Target, the CRISPR system Cms protein Csm2 from Chloroflexota: MGAVIRKRKINKGGRMSTVKEIMNADSSGKEMVTFSDAKGKELARDLKRSQIRNIFAEARKIESEWGMSSSAAMRSLNMLKPKLAYQAKRHKEVEPLRLVLVEAIDEVGNAKTEGEREQKFQRFMDLFESILAYHRFHGGN

Starting antibody Fv: VH: QVQLQESGPGLVEPSGTLSLTCAVSGGSISDDNAWTWVRQTPGTGLEWIGEIFLDKPANYNPSLKSRVTISVDKSKNQFSLKLSSVIAADTAAYYCARDSNDPGFVYYWGQGTLVTVSS VL: DIQMTQSPSSLSASVGDRVSITCRASQNDEDLLNWYQQKPGKAPKLLINAAFILQSGVPSRVSGSGSGTDFTLTISSLQSEDFATYYCQQIILHGETFGQGTKVEIK

Computed backbone of the complex, before any changes:
Amino acid sequence: MGAVIRKRKINKGGRMSTVKEIMNADSSGKEMVTFSDAKGKELARDLKRSQIRNIFAEARKIESEWGMSSSAAMRSLNMLKPKLAYQAKRHKEVEPLRLVLVEAIDEVGNAKTEGEREQKFQRFMDLFESILAYHRFHGGN
Amino acid sequence: QVQLQESGPGLVEPSGTLSLTCAVSGGSISDDNAWTWVRQTPGTGLEWIGEIFLDKPANYNPSLKSRVTISVDKSKNQFSLKLSSVIAADTAAYYCARDSNDPGFVYYWGQGTLVTVSS
Amino acid sequence: DIQMTQSPSSLSASVGDRVSITCRASQNDEDLLNWYQQKPGKAPKLLINAAFILQSGVPSRVSGSGSGTDFTLTISSLQSEDFATYYCQQIILHGETFGQGTKVEIK
């Protein structure tokens, strides 16, 4: 009863969950996979494998840092936002990925407890990894 | 340590072209950074002029875009600013800066050079 | 084209005072806003990157807050070295806009 019902983003073939919904609700991961399939296909047109892998490598460094100091990792995660904007400024094809990642990072930062924040950070990593996989599946190069 | 130094004529006649060069030392213009121009007047404060990545078209402040060109000279490790059809309002201190790609939008500023538009 | 409205244009304060400076952007640009300090004869010094990321060497009494179109720089206990002019800068993908500045003067 206390769940907030949010208007979904609509594609021609039906409704699709927002990044916020994926980060906060999607307990089964079904919405994440559906979203990542569509986003990976969109990105595969212009975004190169090396570009998305280089960005993902930054996320992996943050994940590794989280195990040692969650506060330092959270600072590094927040710093990813200007890094992504800078890369999109140089390479327009990064922008659709940047919009997804920034929204997900904001949801991690909105967590009220450290436990919730760690859970949402894992959701961020899962989402990004799912997009990376579908980008590759849809022939991104 | 990277250092940036502006140079060029300090006096430009109205309707002429303001032309400045920023020499980069202690680092390479070929690094993956945005090479940036900003100006400042007491009346209008700081105003971003534009930026350029190596081998990419420059991005310009829309208010200046019709009159401004930023370019890179890789062989001299320099980048430059040209502002055409200058008027008195273009009198300002001009700074070059390196907008660092790590983490992004962190400027390393030159020393600034005053350019006066007067006959 | 983003318009930045910074207020106040100047303020007088004493050492130990809490001061706040605000910037309002005409468009929401995902919290990509910087704060600078500038002293006479010097280039601007970055204090805060992306609304709230404090730069190395900046004292903890300086903080940034806000989101969307409304942003605040706060100095919780003003020190003598804090008397300067402060600028905000909004960043968008193909342009950047500075606020007009706030001069913080000794009372």

The site was a largely helical, lysine- and arginine-rich stretch of Csm2, from Arg75 to Asp106. The heavy chain (HC) gathered around Tyr86, Lys89 and Arg90, while the light chain (LC) reached from Arg75 to Arg98. Numbering is sequential along each chain, and residues without an HC or LC label belong to the target. All structures and binding outcomes here are predictions, with no experimental measurements behind them.

The first step put isoleucine in place of HC Phe53, in CDR-H2. Against the parent sequence, the variant was predicted to bind far more weakly. The phenyl ring had rested against Tyr86, Lys89 and Arg90, and without it no reliable pose emerged. A flat ring probably suited the tyrosine and the long basic side chains better than a small, branched group.

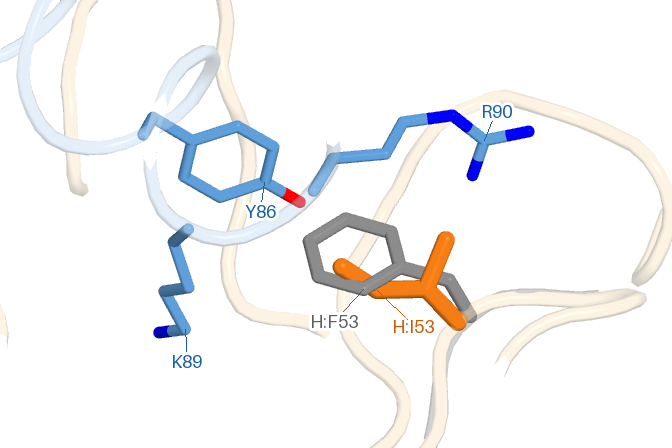
Isoleucine in place of HC Phe53, overlaid on the parent pose by Tyr86, Lys89 and Arg90, with old side chain gray, new orange and target residues blue. Each close-up shows one of several predicted models, with close polar atoms joined by dashes; the text follows the consensus of the predictions, so the two can differ.

With valine in place of LC Leu93, in CDR-L3, the parent sequence remained the better predicted binder. Leucine had lain against Ala88, Lys89 and Glu95. The variant could not be placed with confidence, so I could only suspect that branching next to the backbone fitted this loop poorly.

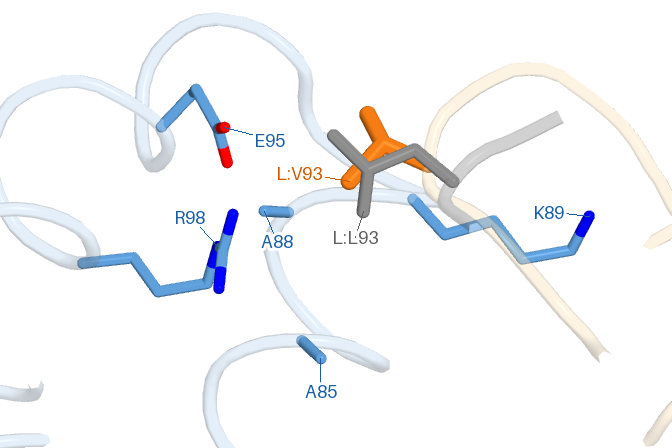
Valine in place of LC Leu93, near Ala88, Lys89 and Glu95.

Next came threonine in place of HC Asp99, glycine in place of HC Asn101 and proline in place of LC Leu93. Modelled with the target, this variant seemed a stronger binder, and it became the parent sequence. Both HC positions gave up their packing on Tyr86, while the proline kept Ala88 and Glu95 but left Lys89. The pose shifted: the backbone hydrogen bonds from HC Asp99 and HC Ala34 to Tyr86 gave way to one from HC Asp32, HC Pro103 lost its bond to Lys83, and LC Glu96 settled against Lys89. The gain could not be assigned to any one mutation.

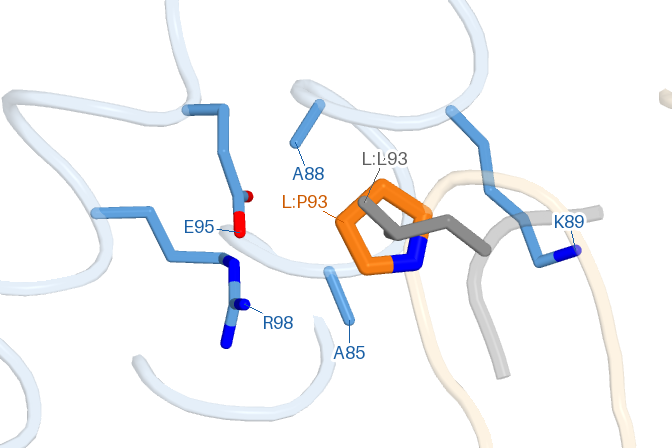
Proline in place of LC Leu93, near Ala88, Lys89 and Glu95.

Methionine in place of HC Phe53 looked, in the prediction, like a far worse binder than the parent sequence. No dependable pose replaced the packing on Tyr86, Lys89 and Arg90. Methionine is hydrophobic and flexible, so greasiness alone apparently could not stand in for the ring.

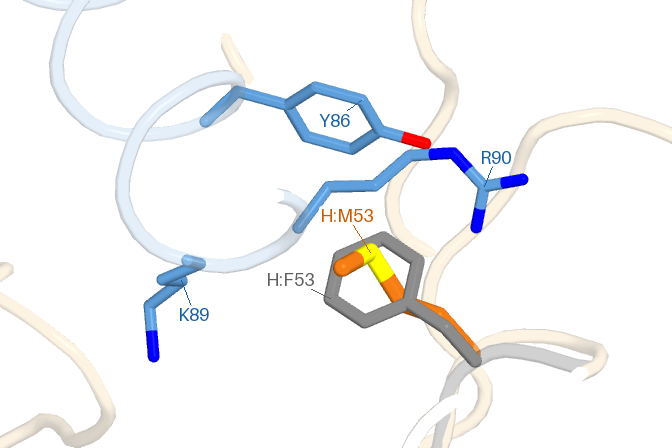
Methionine in place of HC Phe53, overlaid on the parent pose by Tyr86, Lys89 and Arg90.

Glutamine in place of LC Asp31, in CDR-L1, was predicted to bind better and was carried forward. Neither residue made a lasting contact with the target. The mutation removed a negative charge from an acidic loop, but the contacts did not explain the gain.

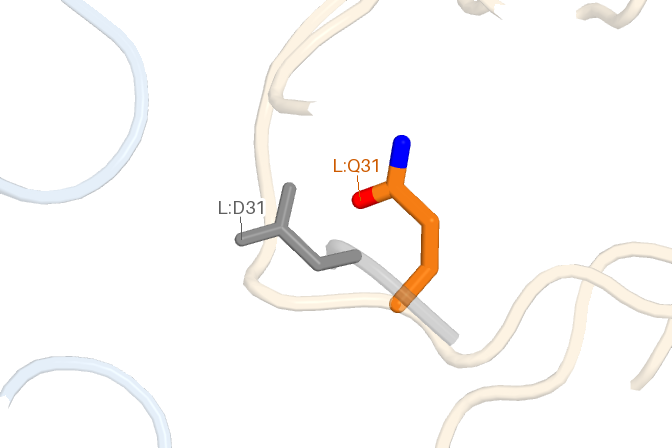
Glutamine in place of LC Asp31, with the old binder overlaid on the new pose and no target residue close enough to draw.

Glutamine in place of HC Phe53, together with tryptophan in place of HC Phe105, gave far weaker predicted binding. Both phenylalanines had packed on Tyr86 and Lys89, and the variant found no convincing pose. Losing the HC Phe53 ring may have been enough, which left the bulkier tryptophan unjudged.

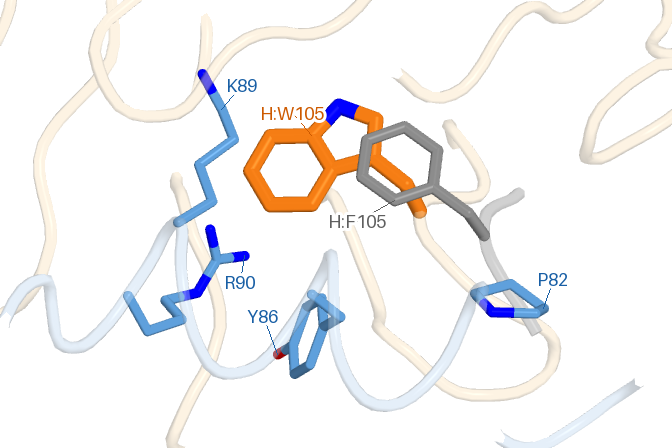
Tryptophan in place of HC Phe105, near Pro82, Tyr86, Lys89 and Arg90.

With tyrosine in place of LC His94, serine in place of LC Gly95 and aspartate in place of LC Glu96, the parent sequence was roughly matched as a predicted binder, and was retained. The tyrosine and LC Pro93 gained packing on Lys92, while the serine, like glycine, only grazed Lys89. The shorter aspartate kept the salt bridge to Lys89 but lost the packing, so gains and losses may have cancelled.

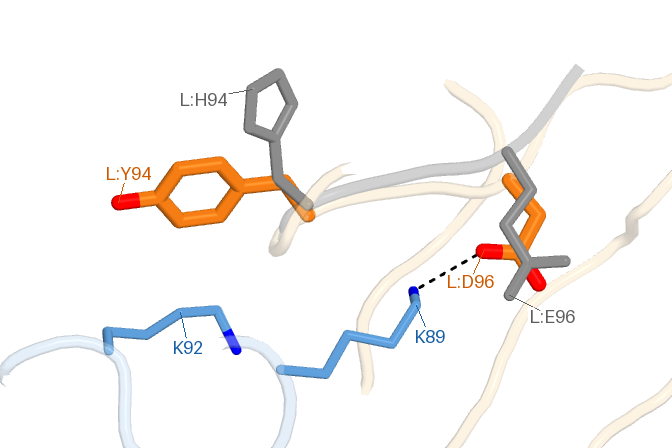
Aspartate in place of LC Glu96 and tyrosine in place of LC His94, beside Lys89 and Lys92.

The next step put asparagine in place of HC Asp32, leucine in place of HC Phe105 and lysine in place of LC Glu30. The modelled variant seemed no different as a binder and was set aside. Asparagine traded the Arg90 salt bridge for a hydrogen bond, and HC Lys56 lost its bond to that residue's backbone. Leucine kept Tyr86 and Lys89 and added Ala85. Lysine removed an acid from beside Glu103 and Asp106 and packed on Val102 and Glu103, perhaps offsetting the losses at Arg90.

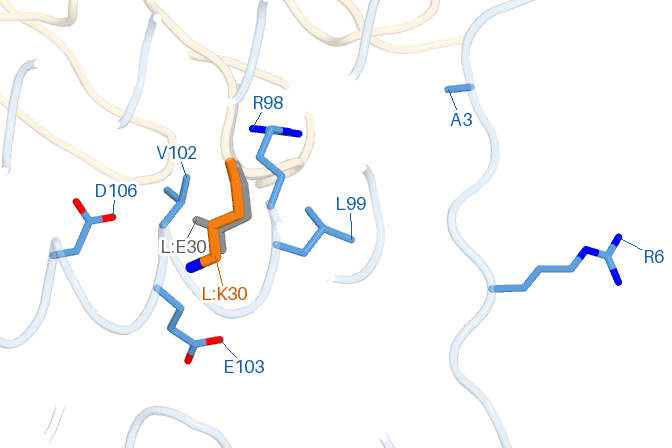
Lysine in place of LC Glu30, near Arg98, Leu99, Val102, Glu103 and Asp106.

Leucine in place of LC Ile92, with serine in place of LC Gly95, looked like a better binder in the model and became the parent sequence. Isoleucine had only brushed Lys89, whereas the leucine's backbone hydrogen-bonded to it. The serine remained marginal. Moving the branch away from the main chain may have let the loop settle, though neither mutation was tried alone.

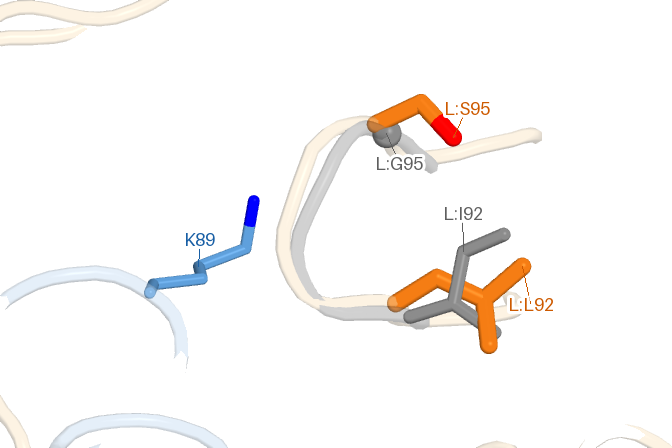
Leucine in place of LC Ile92 and serine in place of LC Gly95, beside Lys89.

Aspartate then went in place of HC Asn59, HC Pro103 and LC Glu96 together. Next to the parent sequence, this variant was expected to bind far worse. HC Asp59 gained a salt bridge to Lys92, but HC Asp103 lost the proline's slight touch on Met79, and LC Asp96 bridged to Lys89 without packing on it. That last mutation had been tolerated in other company, so an altered CDR-H3 was one plausible cause. Extra acid did not automatically suit this basic surface.

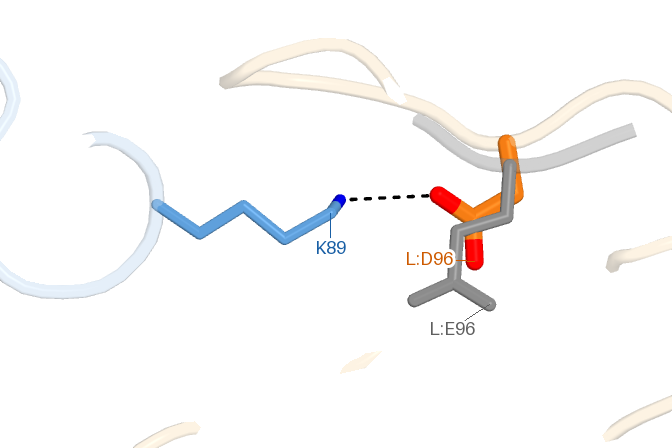
Aspartate in place of LC Glu96, beside Lys89.

Tyrosine in place of HC Leu54 and isoleucine in place of HC Ser100 gave about the same predicted binding, and neither was kept. The tyrosine newly skimmed Arg90, and the isoleucine, like serine, hardly reached Tyr86. Even a new salt bridge from HC Asp55 to Arg90 brought no net benefit.

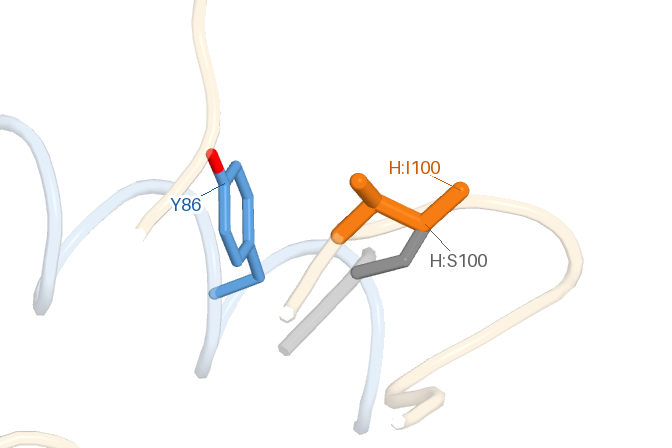
Isoleucine in place of HC Ser100, beside Tyr86.

With asparagine in place of HC Gly104, the parent sequence was by far the better predicted binder. Glycine had lightly touched Met79 and Pro82; asparagine packed on Met79 alone. That hardly explained so large a loss. CDR-H3 may have needed glycine's small size or backbone freedom here.

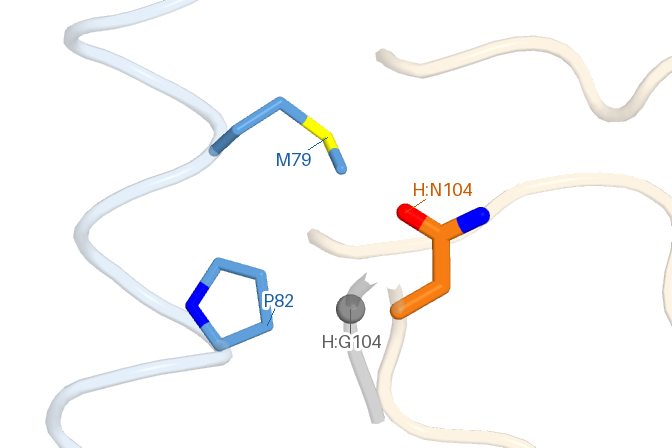
Asparagine in place of HC Gly104, near Met79 and Pro82.

Another step combined valine in place of HC Phe53 with glutamate in place of both LC Ile91 and LC Ser95. The modelled variant seemed a far weaker binder. It adopted a different pose, in which none of the new residues held a contact. The ring's packing was gone, as were the light LC touches on Ala85 and Lys89, and the glutamates' share of the damage could not be separated out.

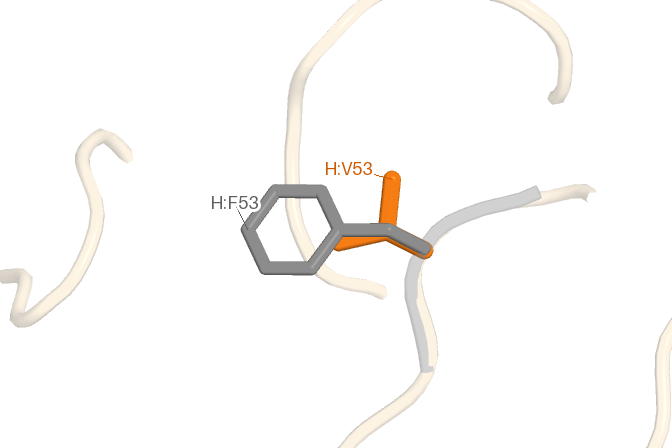
Valine in place of HC Phe53, with the old binder overlaid on the new pose and no target residue close enough to draw.

Leucine in place of HC Ala34 looked neither better nor worse in predicted binding, and the parent sequence stood. Alanine had just reached Tyr86, whereas leucine packed on Tyr86, Lys89 and Arg90, and LC Glu30 picked up Val102. But HC Phe53 lost Tyr86 and Lys89, suggesting that the two HC side chains competed for one surface.

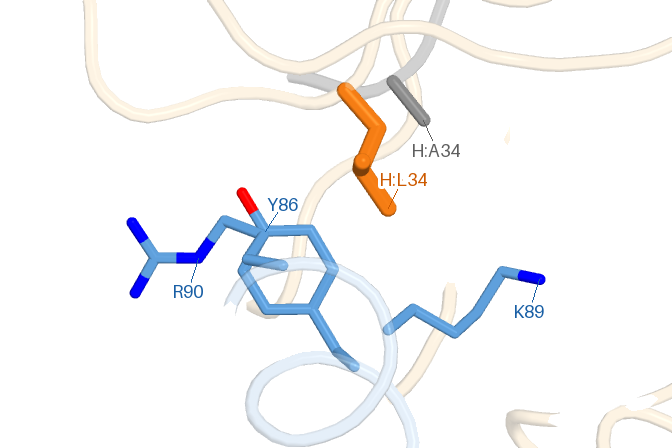
Leucine in place of HC Ala34, near Tyr86, Lys89 and Arg90.

Leucine in place of HC Pro103, isoleucine in place of HC Phe105 and glutamine in place of LC Glu30 were together predicted to bind equally well, and were not adopted. Leucine packed on Met79, and isoleucine held Tyr86 and Lys89 while adding Ala85. Glutamine removed the charge near Glu103 and Asp106, hydrogen-bonded to Lys81 and Arg98, and exchanged Leu99 for Val102. In possible compensation, LC Asn49 lost Pro82 and LC Ile53 lost Asn78.

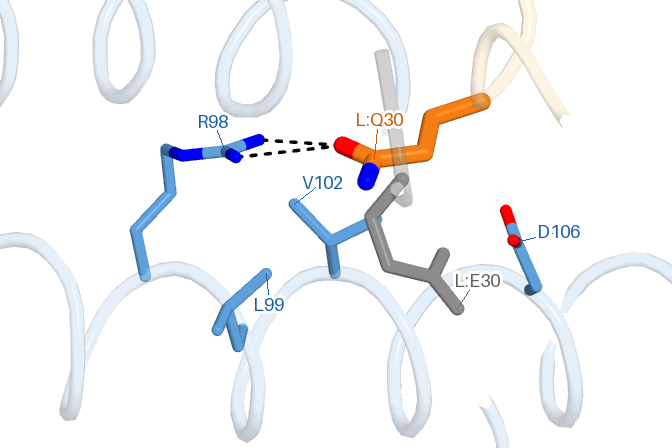
Glutamine in place of LC Glu30, near Arg98, Leu99, Val102 and Asp106.

Arginine in place of HC Phe53, tyrosine in place of HC Leu54 and isoleucine in place of LC Pro93 gave far weaker predicted binding. No trustworthy pose remained. Arginine brought positive charge to where the ring had met Lys89 and Arg90, and isoleucine put a branched residue where proline had met Ala88 and Glu95. Either could have hurt; the tyrosine had been tolerated earlier.

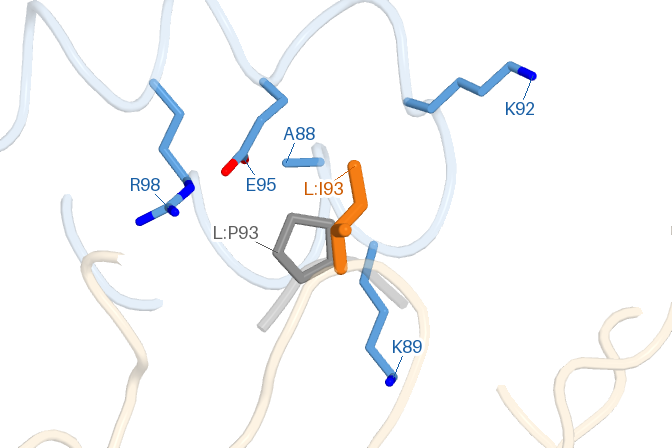
Isoleucine in place of LC Pro93, near Ala88, Lys89, Lys92 and Glu95.

The best design carried HC Thr99 and HC Gly101, with LC Gln31, LC Leu92, LC Pro93 and LC Ser95. It had a confidently modelled interface and was predicted to bind far better than the start.

Its sequence: VH: QVQLQESGPGLVEPSGTLSLTCAVSGGSISDDNAWTWVRQTPGTGLEWIGEIFLDKPANYNPSLKSRVTISVDKSKNQFSLKLSSVIAADTAAYYCARTSGDPGFVYYWGQGTLVTVSS VL: DIQMTQSPSSLSASVGDRVSITCRASQNDEQLLNWYQQKPGKAPKLLINAAFILQSGVPSRVSGSGSGTDFTLTISSLQSEDFATYYCQQILPHSETFGQGTKVEIK

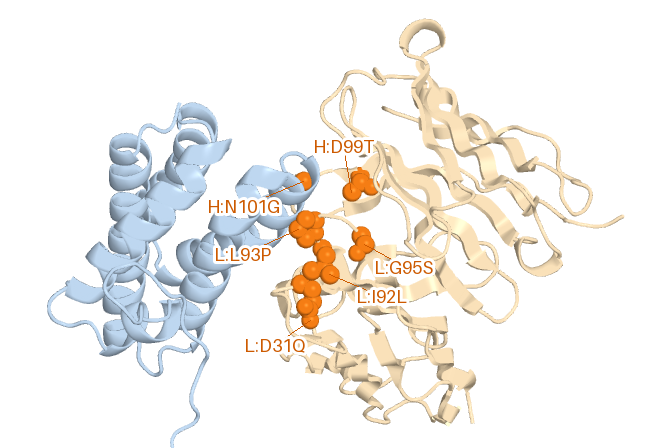
The whole final complex, target pale blue and binder pale orange, with side chains that differ from the start as orange spheres.

The predictions favored a binder centred on Tyr86, Lys89 and Arg90. They favored phenylalanine at HC 53, since every variant lacking it fared far worse, and a hydrophobic residue at HC 105, where leucine and isoleucine were tolerated in combination. Lys89 was held by acids at HC 51 and LC 96 and the backbone of LC Leu92. HC Asp32 paired with Arg90 and, with HC Asn33, hydrogen-bonded to Tyr86. Alongside, LC Pro93 covered Ala88 and Glu95, while LC Leu32 and CDR-L2 spread mostly hydrophobic side chains over Asn78, Met79, Pro82 and Ala85. The models also preferred glycine at HC 104 and glutamine over aspartate at LC 31. They argued against valine at LC 93 and against adding acids simply because the site was basic, and gave no reward for extra bulk on surface already covered.